# A nanobody against Streptomyces pyridoxamine 5'-phosphate oxidase

Our starting design was a nanobody set against strands and loops of its target, pyridoxamine 5'-phosphate oxidase from Streptomyces. Every structure and binding effect here was computed, and none was measured.

The target: MTETEADPHTEPAPPRGGPERKRHVLDRLAKEHDAWVATASSDGEPCLVPLSFVWDRGTLLMCTRRTNPTALNLTPGGPAVVTLDATRDVVHIEGTAVLEEGSGLDPASADAFAAALGWDPRDRKSWVYLRVTPHTVKSWREVNELAGRELMREGNWLV

The starting binder: QVQLVESGGGMVQPGGSLRLSCAASGFTFSDYWMSWVRRAPGKGPEWVSDITPDVGITYYADSVKGRFTISRDNAKNTLYLQMNSLKPEDTALYYCVKEDFIAGIFDRSWGQGTQVTVSS

Co-folded model of the target and the binder:
């Protein structure tokens, strides 16, 4: 189409196929380092906070202060929901989160975290790592991508 | 603009004591976690101690626990580090650090540091 529309609302791009969506999701996880993380207390009180992360061997590795509600909600571990920025380019991850002490964390993971984020909490007693292992991943942009949005189920990529 | 000015460093003999101070301005001091970090000659930064905004909880590296005490006076916008039983291994440039956690992005503001030298 050679003409610019005057209507501020444009037609959405054709829906991406599953393999393309997976490539885009993995690319974003590799390049981006900030996400929204949802947890809940045992009584169901929600907590939604932004955390920095590294995509590490198929999981999201993050850290938080051990006194923050996110860490308290994951003591013991439990479900977490992670979303990347942009509500019109959705990456929605459901997973199981566990806390990991810096002293027990694989050094390669701690090194990758420090290199990507520019600081290294592994020896800081006031901080704890958290690792989200995805079991469900969904991705879509416009409503024409709602079909096929599930890219991972039960920990397995469908594409 | 955030400013952190450390003082109180100097030369002491092993077993001696020093008290470091950090004067803070340009932010609401009482809202933030504060930290001490040190850098020994030829080494990278080493975390020493953290303190909560409301002077509730303190944390220490194993190498200094029992010898160093972090404290703060929120009325004076000042962070302190009392260092007792000093060892040659404590020789380093000591930095006061304001720790930000805004929008999940970790950010830190550093002072210029104050030198502590422990030698016979």
């Amino acid at each position: 189409m050679t003409e610019t529309e005057a209507d501020p609302h444009t037609e959405p791009a054709p829906p991406r196929g599953g393999p393309e969506r997976k490539r885009h999701v993995l690319d974003r996880l590799a390049k981006e380092h900030d996400a929204w993380v949802a947890t809940a207390s045992s009584d169901g009180e929600p907590c939604l906070v932004p955390l920095s992360f590294v995509w590490d061997r198929g999981t999201l590795l993050m850290c938080t202060r051990r006194t923050n509600p996110t860490a308290l909600n994951l003591t013991p571990g439990g479900p977490a929901v992670v979303t990347l920025d942009a509500t019109r380019d959705v990456v929605h991850i459901e997973g199981t989160a566990v806390l990991e002490e810096g002293s027990g964390l694989d050094p390669a993971s701690a090194d990758a975290f420090a290199a990507a984020l520019g600081w290294d909490p592994r020896d800081r007693k006031s901080w704890v790592y958290l690792r989200v292992t995805p079991h469900t991943v969904k991705s879509w942009r416009e409503v024409n991508e709602l079909a096929g949005r599930e890219l991972m189920r039960e920990g397995n990529w469908l594409v | 603009q955030v400013q952190l000015v450390e003082s109180g460093g100097g030369m002491v003999q092993p077993g001696g004591s020093l008290r470091l101070s950090c004067a803070a301005s340009g932010f609401t001091f009482s809202d933030y976690w504060m930290s001490w970090v040190r850098r020994a000659p030829g080494k990278g930064p080493e975390w020493v101690s953290d303190i909560t905004p409301d002077v509730g909880i303190t944390y220490y590296a194993d190498s200094v626990k029992g010898r160093f005490t972090i404290s703060r006076d929120n009325a004076k916008n000042t962070l302190y580090l009392q260092m007792n039983s000093l060892k040659p291994e404590d020789t380093a440039l000591y930095y006061c650090v304001k720790e930000d956690f805004i929008a999940g992005i970790f950010d830190r503001s550093w002072g210029q540091g104050t030198q502590v030298t422990v030698s016979s």

Numbering runs sequentially along each chain, without an antibody scheme. The binder's Asp50, Asp62 and Glu99 faced a basic patch formed by target Arg65, Arg124 and Lys125. Binder Trp33, Trp47 and Tyr59 packed around it, while CDR3, the third binding loop, reached target Ser52, Trp119 and Trp127. We will compare each design with the incumbent, the best so far.

## The basic patch and the tryptophans

We begin with p.Ser35Gly + p.Tyr59Asn. Ser35, in CDR1, had hydrogen-bonded to target Arg124, and Tyr59, in CDR2, had lain against target Arg66, Lys125 and Ser126. Carrying both, the nanobody was predicted to be a far weaker binder than the start. No reliable pose emerged, so contacts could not explain the loss.

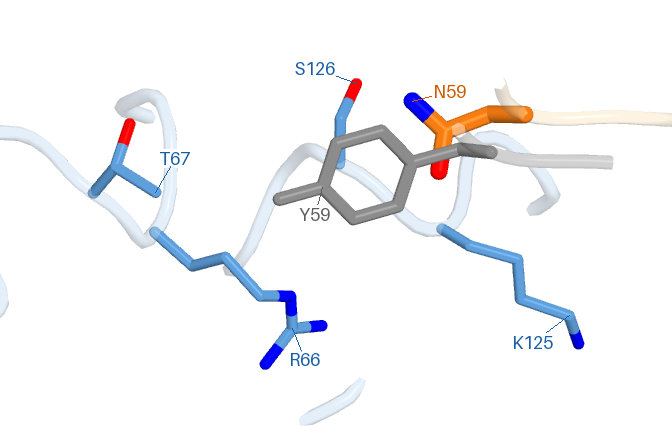
The p.Tyr59Asn site, with the old side chain gray, the new orange, and target Arg66, Lys125 and Ser126 blue. In every panel, a dashed line is a polar contact in that particular model; the text follows the consensus of the predictions, so the two can differ.

In CDR3, p.Phe106Leu replaced a ring resting on target Trp119 and Trp127. Predicted affinity went up, making this the incumbent. Leucine kept both partners, and binder Phe101 gained target Thr64. Perhaps the smaller hydrophobe fitted the tryptophans more comfortably.

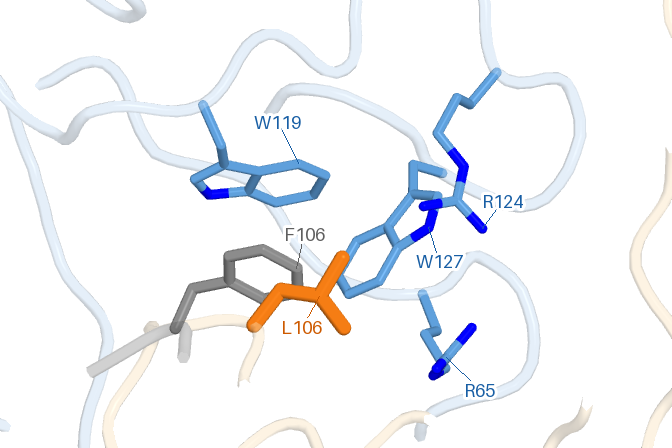
Here p.Phe106Leu sits beside target Trp119 and Trp127.

Next, p.Phe101Asp put an acid where a CDR3 ring had touched target Leu51, Thr64 and Trp127. The modelled interaction gained strength, and the replacement was carried forward. Aspartate retained target Trp127, binder Asp50 gained a salt bridge to target Arg65, and binder Ala103 met target Leu51 and paired backbones with target Ser52. Shedding bulk may have let the loop settle against that strand.

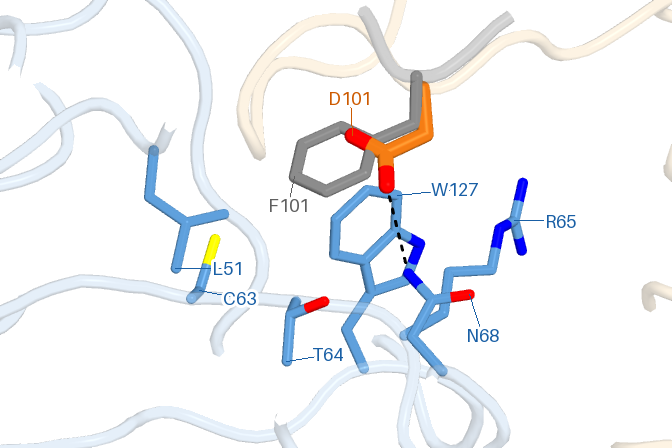
The p.Phe101Asp site among target Leu51, Thr64, Arg65 and Trp127.

With p.Glu99Asp + p.Gly104Lys, we stay in CDR3. Glu99 had formed salt bridges with target Arg65 and Arg124, and the Gly104 backbone had hydrogen-bonded to target Trp119. Against the incumbent, the pair was predicted to leave a much poorer binder. Aspartate kept the bridges, but lysine only grazed target Asp34, and the backbone pairing with target Ser52 vanished. That suggested a disturbed loop, though neither replacement was isolated.

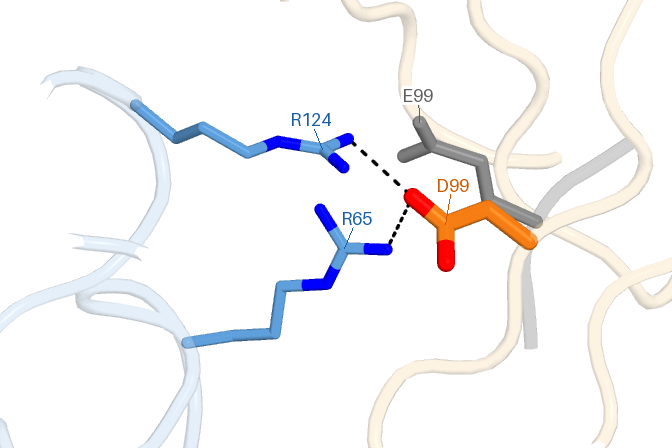
A view of p.Glu99Asp with target Arg65 and Arg124.

Then came p.Ser35Gln + p.Tyr59Asp. Ser35 now only brushed target Arg124, while Tyr59 still covered target Arg66, Lys125 and Ser126. The computed outcome was a large loss. Glutamine skimmed target Arg65, and aspartate bonded to the backbone of target Lys125. The pose shifted, and binder Trp47 and Asp62 lost that lysine, which probably outweighed the new bond.

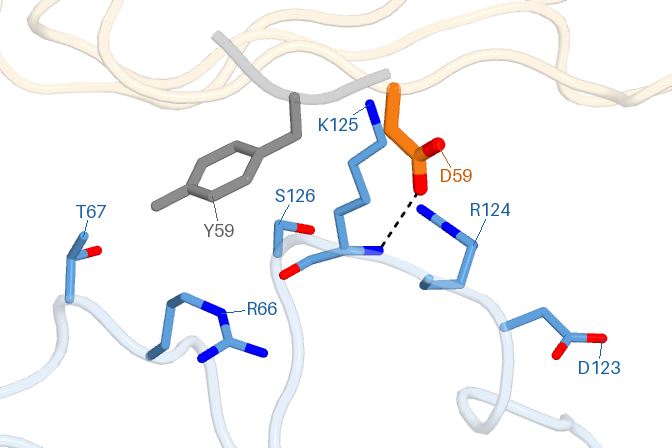
The p.Tyr59Asp site with target Arg66, Lys125 and Ser126.

## The CDR3 tip and its neighbours

Consider p.Ala103Leu + p.Ile105Arg. Ala103 had touched target Pro50 and Leu51 and bonded to Ser52; Ile105 had rested on target Ser52, Leu117 and Trp119. With both replacements, predicted affinity stayed about where it was, and the incumbent remained. Both new residues reached target Asp34, arginine through a salt bridge, but packing on target Leu117 disappeared. Gains and losses may have cancelled.

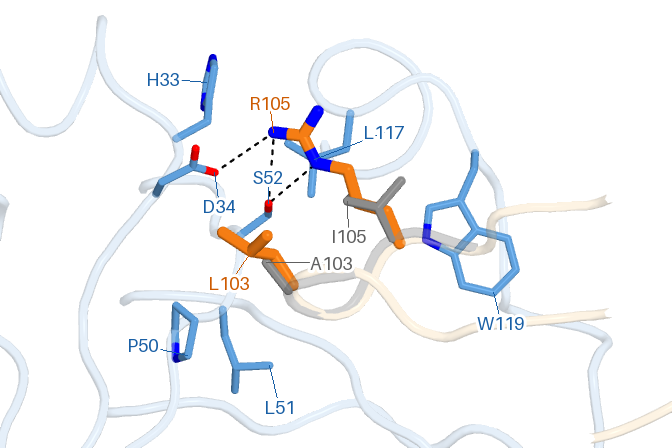
Here p.Ala103Leu + p.Ile105Arg appear with target Asp34, Ser52, Leu117 and Trp119.

On its own, p.Gly104Ile added a branched side chain where the backbone had bonded to target Trp119. This design was expected to bind far more weakly than the incumbent. Isoleucine lost that bond and met target Asp34, Pro50 and Leu51, while binder Ala103 lost the latter two. It apparently displaced its neighbour.

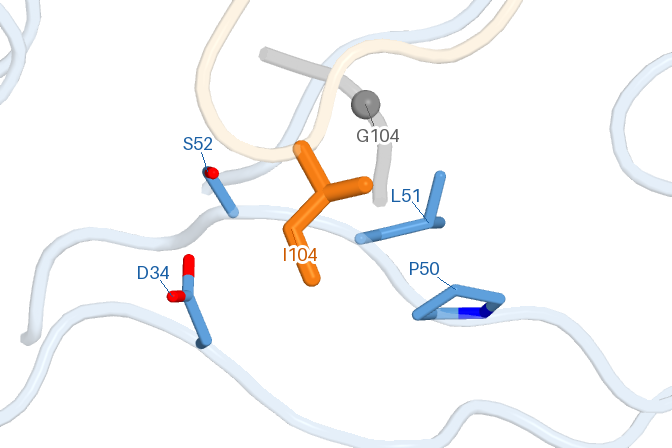
The old binder laid onto the p.Gly104Ile pose, near target Asp34, Pro50 and Leu51.

In p.Trp33Tyr + p.Leu106Phe, a CDR1 replacement accompanied a reversion. Trp33 had leaned on target Arg65 and Ser126, and Leu106 on target Trp119 and Trp127. Predicted affinity went sharply down. Tyrosine kept target Arg65 and bonded to Thr67, while phenylalanine held only target Trp119, and the backbone pairing with target Ser52 broke. Crowding at position 106 would fit the earlier preference for leucine, but this pair alone could not establish it.

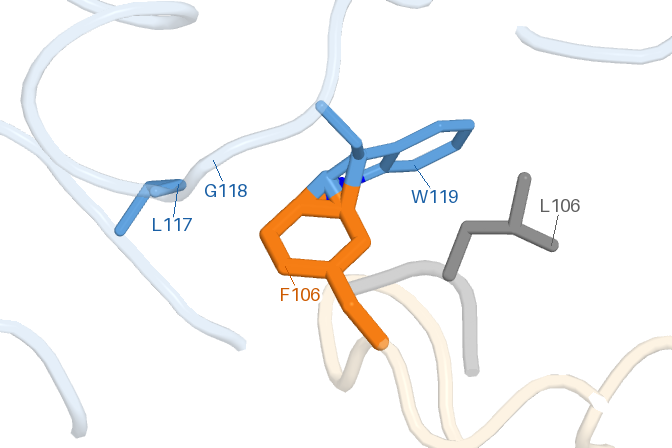
The old binder laid onto the new pose at p.Leu106Phe, near target Leu117 and Trp119.

What about p.Trp33Glu + p.Glu99Trp? It replaced the ring lying on target Arg65 and Ser126 and the acid bridging target Arg65 and Arg124. The modelled interaction lost a great deal of strength. No trustworthy pose resulted, so we can only suspect that ring and acid were not interchangeable.

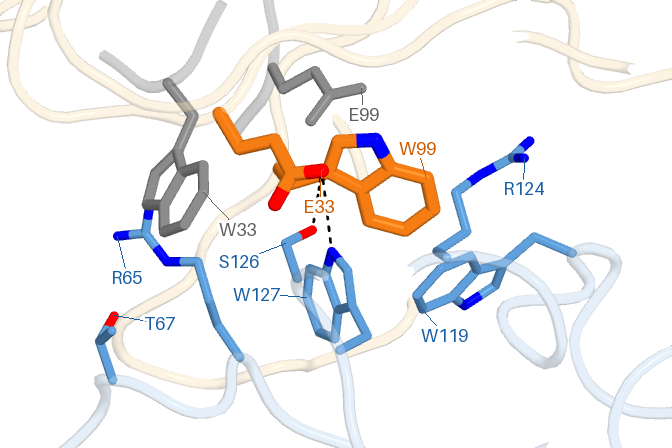
The p.Trp33Glu + p.Glu99Trp sites with target Arg65, Arg124 and Ser126.

The replacement p.Gly104Ala added a methyl to the residue whose backbone had bonded to target Trp119. Against the incumbent, it was predicted to leave a far poorer binder. Alanine touched target Pro50 and bonded through its backbone to Ser52, but binder Ala103 lost its backbone pairing and Ile105 its packing with that serine. Every side chain tried here accompanied a large loss, suggesting that the loop needed glycine's size or backbone freedom.

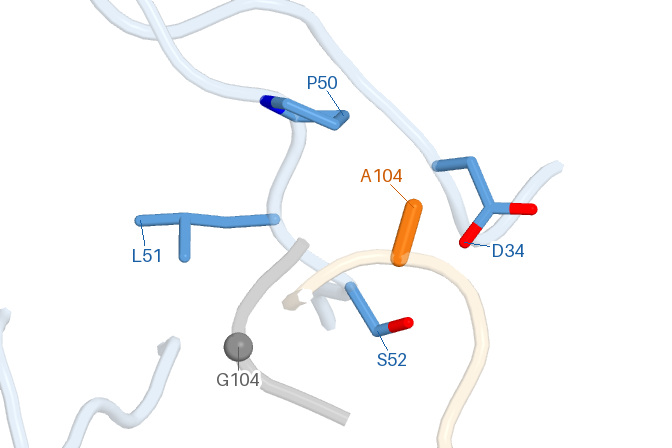
The old binder laid onto the p.Gly104Ala pose, near target Pro50 and Ser52.

## The CDR2 flank and target Asp34

Over in CDR2, p.Tyr59Leu replaced the ring spanning target Arg66, Lys125 and Ser126. The computed outcome, relative to the incumbent, was a loss. Leucine kept the latter two but missed target Arg66, and binder Asp50 lost its bridge to target Arg65. The ring's reach probably mattered.

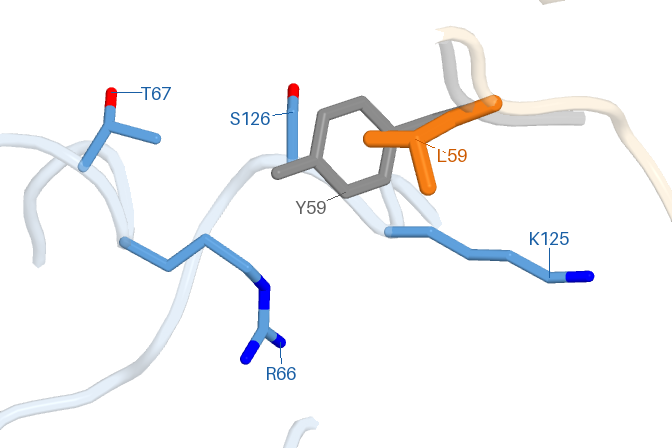
A view of p.Tyr59Leu with target Arg66, Lys125 and Ser126.

Back in CDR3 came p.Ala103Arg + p.Asp107Ile. Ala103 had lain along target Pro50, Leu51 and Ser52, whereas Asp107 had no lasting partner. With this pair, predicted affinity rose, and the design became the incumbent. Arginine kept the packing and backbone pairing and added a salt bridge to target Asp34; isoleucine found no stable contact. The bridge was a plausible cause, but removing the acid at 107 could also have helped.

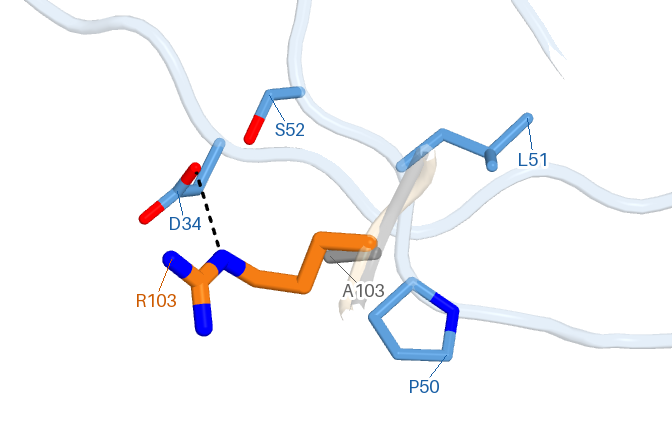
The p.Ala103Arg site with target Asp34, Pro50, Leu51 and Ser52.

The design p.Asp50Leu + p.Arg103Lys altered that bridge to target Asp34, along with the CDR2 acid holding target Arg65, Arg124 and Ser126. Carrying both, the binder was predicted to be far weaker. It could not be placed with confidence. Leucine cannot pair with arginine's charge, a likely cost, although the lysine's share remained unknown.

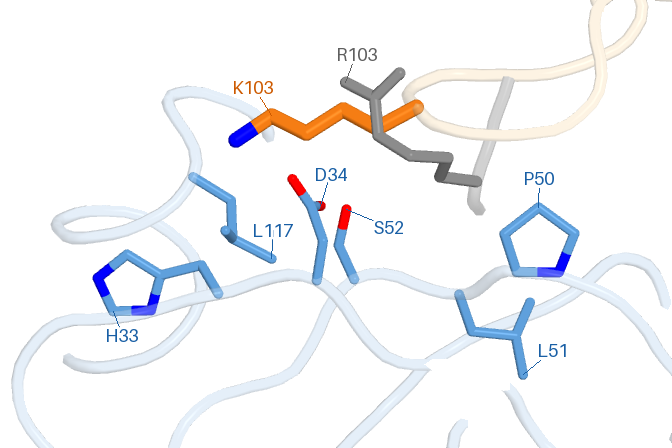
Here p.Arg103Lys appears with target Asp34, Pro50 and Leu51.

## The packing residues across the loops

Taken alone, p.Trp33Tyr shrank a ring that by now touched target Arg65, Thr67 and Ser126. Predicted affinity was essentially flat, and tryptophan stayed. Tyrosine lay against target Arg65 and hydrogen-bonded to Thr67, so either aromatic seemed adequate. This pointed toward Phe106 in the earlier pair, although the background had since changed.

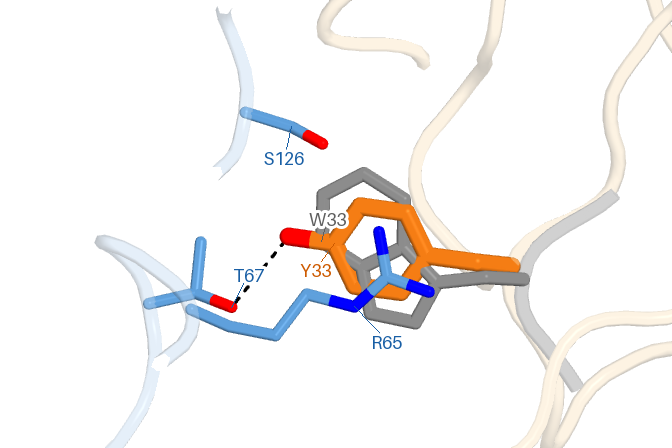
The p.Trp33Tyr site with target Arg65, Thr67 and Ser126.

Next, p.Ile105Phe enlarged the CDR3 residue nestled against target Ser52, Leu117 and Trp119. The modelled interaction lost strength against the incumbent. Phenylalanine retained only the tryptophan, presumably because a flat ring fitted less well than a branched chain.

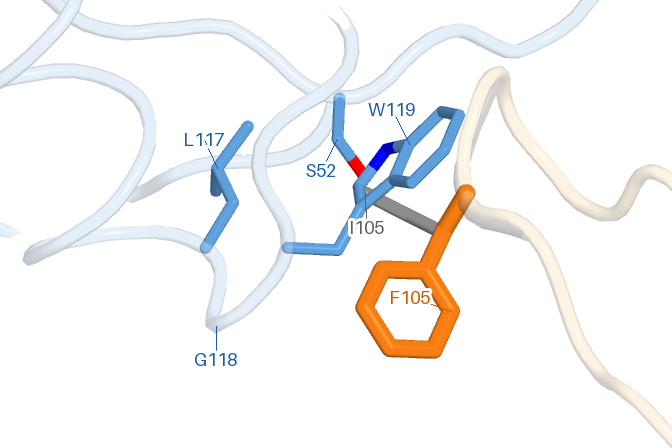
A view of p.Ile105Phe with target Ser52, Leu117 and Trp119.

The replacement p.Tyr59Gly removed the side chain covering target Arg66, Lys125 and Ser126. It was predicted to leave a poorer binder. Glycine made no persistent contact, and binder Asp50 again lost target Arg65, hinting that tyrosine also supported this bridge.

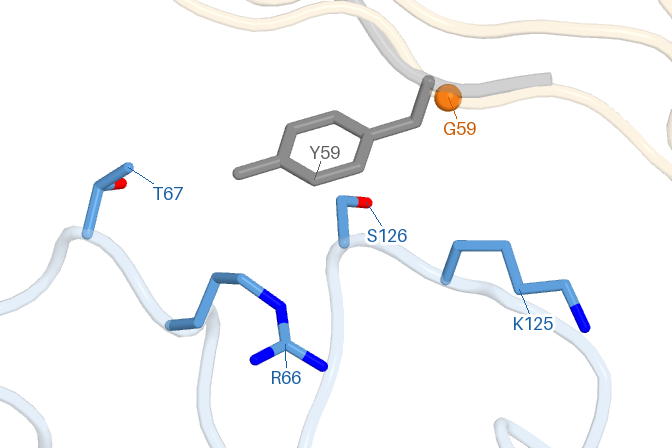
The p.Tyr59Gly site with target Arg66, Lys125 and Ser126.

In p.Tyr59Arg + p.Arg103Thr, that same tyrosine changed together with the arginine bridging target Asp34. The computed outcome was a large loss. No dependable pose was available to explain it, though repulsion from the basic patch and a forfeited salt bridge were both plausible.

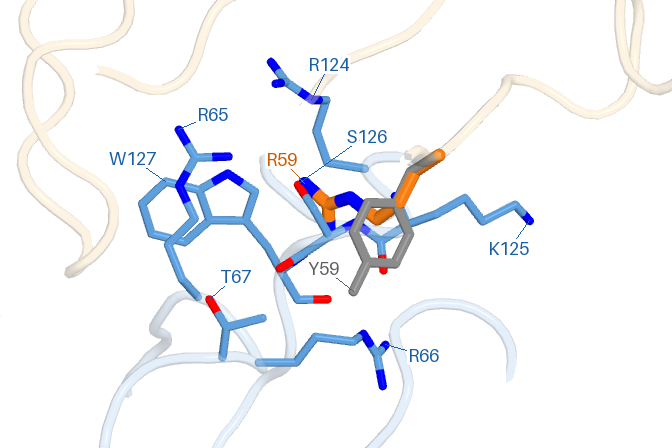
The variant laid onto the earlier pose at p.Tyr59Arg, near target Arg66, Lys125 and Ser126.

Now take p.Trp33Gln + p.Ile105Leu. Trp33 had covered target Arg65, Thr67 and Ser126, and Ile105 target Ser52, Leu117 and Trp119. With these replacements, predicted affinity fell. Leucine kept isoleucine's partners, while glutamine only hydrogen-bonded to target Ser126. Binder Asp50 and Glu99 lost their bridges to target Arg65, which paired with binder Asp101 instead. A ring at 33 may have positioned that arginine, but neither replacement was tested alone.

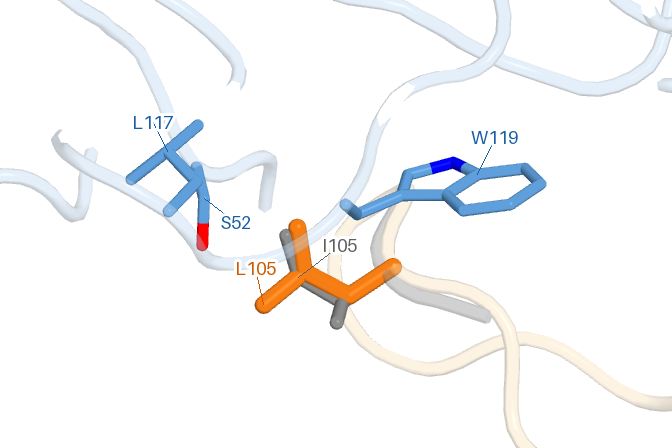
Here p.Ile105Leu sits beside target Ser52, Leu117 and Trp119.

## The whole interface

The best design carried p.Phe101Asp + p.Ala103Arg + p.Phe106Leu + p.Asp107Ile. It was predicted to bind far better than the start, with a confidently modelled interface.

Its sequence: QVQLVESGGGMVQPGGSLRLSCAASGFTFSDYWMSWVRRAPGKGPEWVSDITPDVGITYYADSVKGRFTISRDNAKNTLYLQMNSLKPEDTALYYCVKEDDIRGILIRSWGQGTQVTVSS

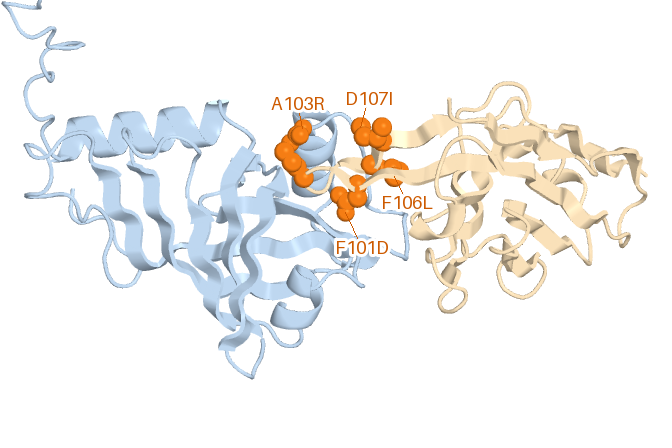
The final complex, with the target pale blue, the binder pale orange, and side chains differing from the start as orange spheres.

So what did this target want? At its basic patch, the predictions favored keeping binder acids at 50, 62 and 99, surrounded by Trp47, Tyr59 and either tryptophan or tyrosine at 33. Positions 47 and 62 were never varied, so their case rested on contacts alone.

In CDR3, they favored aspartate at 101, glycine at 104, isoleucine at 105 and leucine at 106, with the loop's backbone paired to target Ser52. Arginine at 103, facing target Asp34, was favored in company with isoleucine at 107. They argued against phenylalanine at 101, 105 or 106, against giving up Tyr59 or the central acids, and against even a methyl group at 104.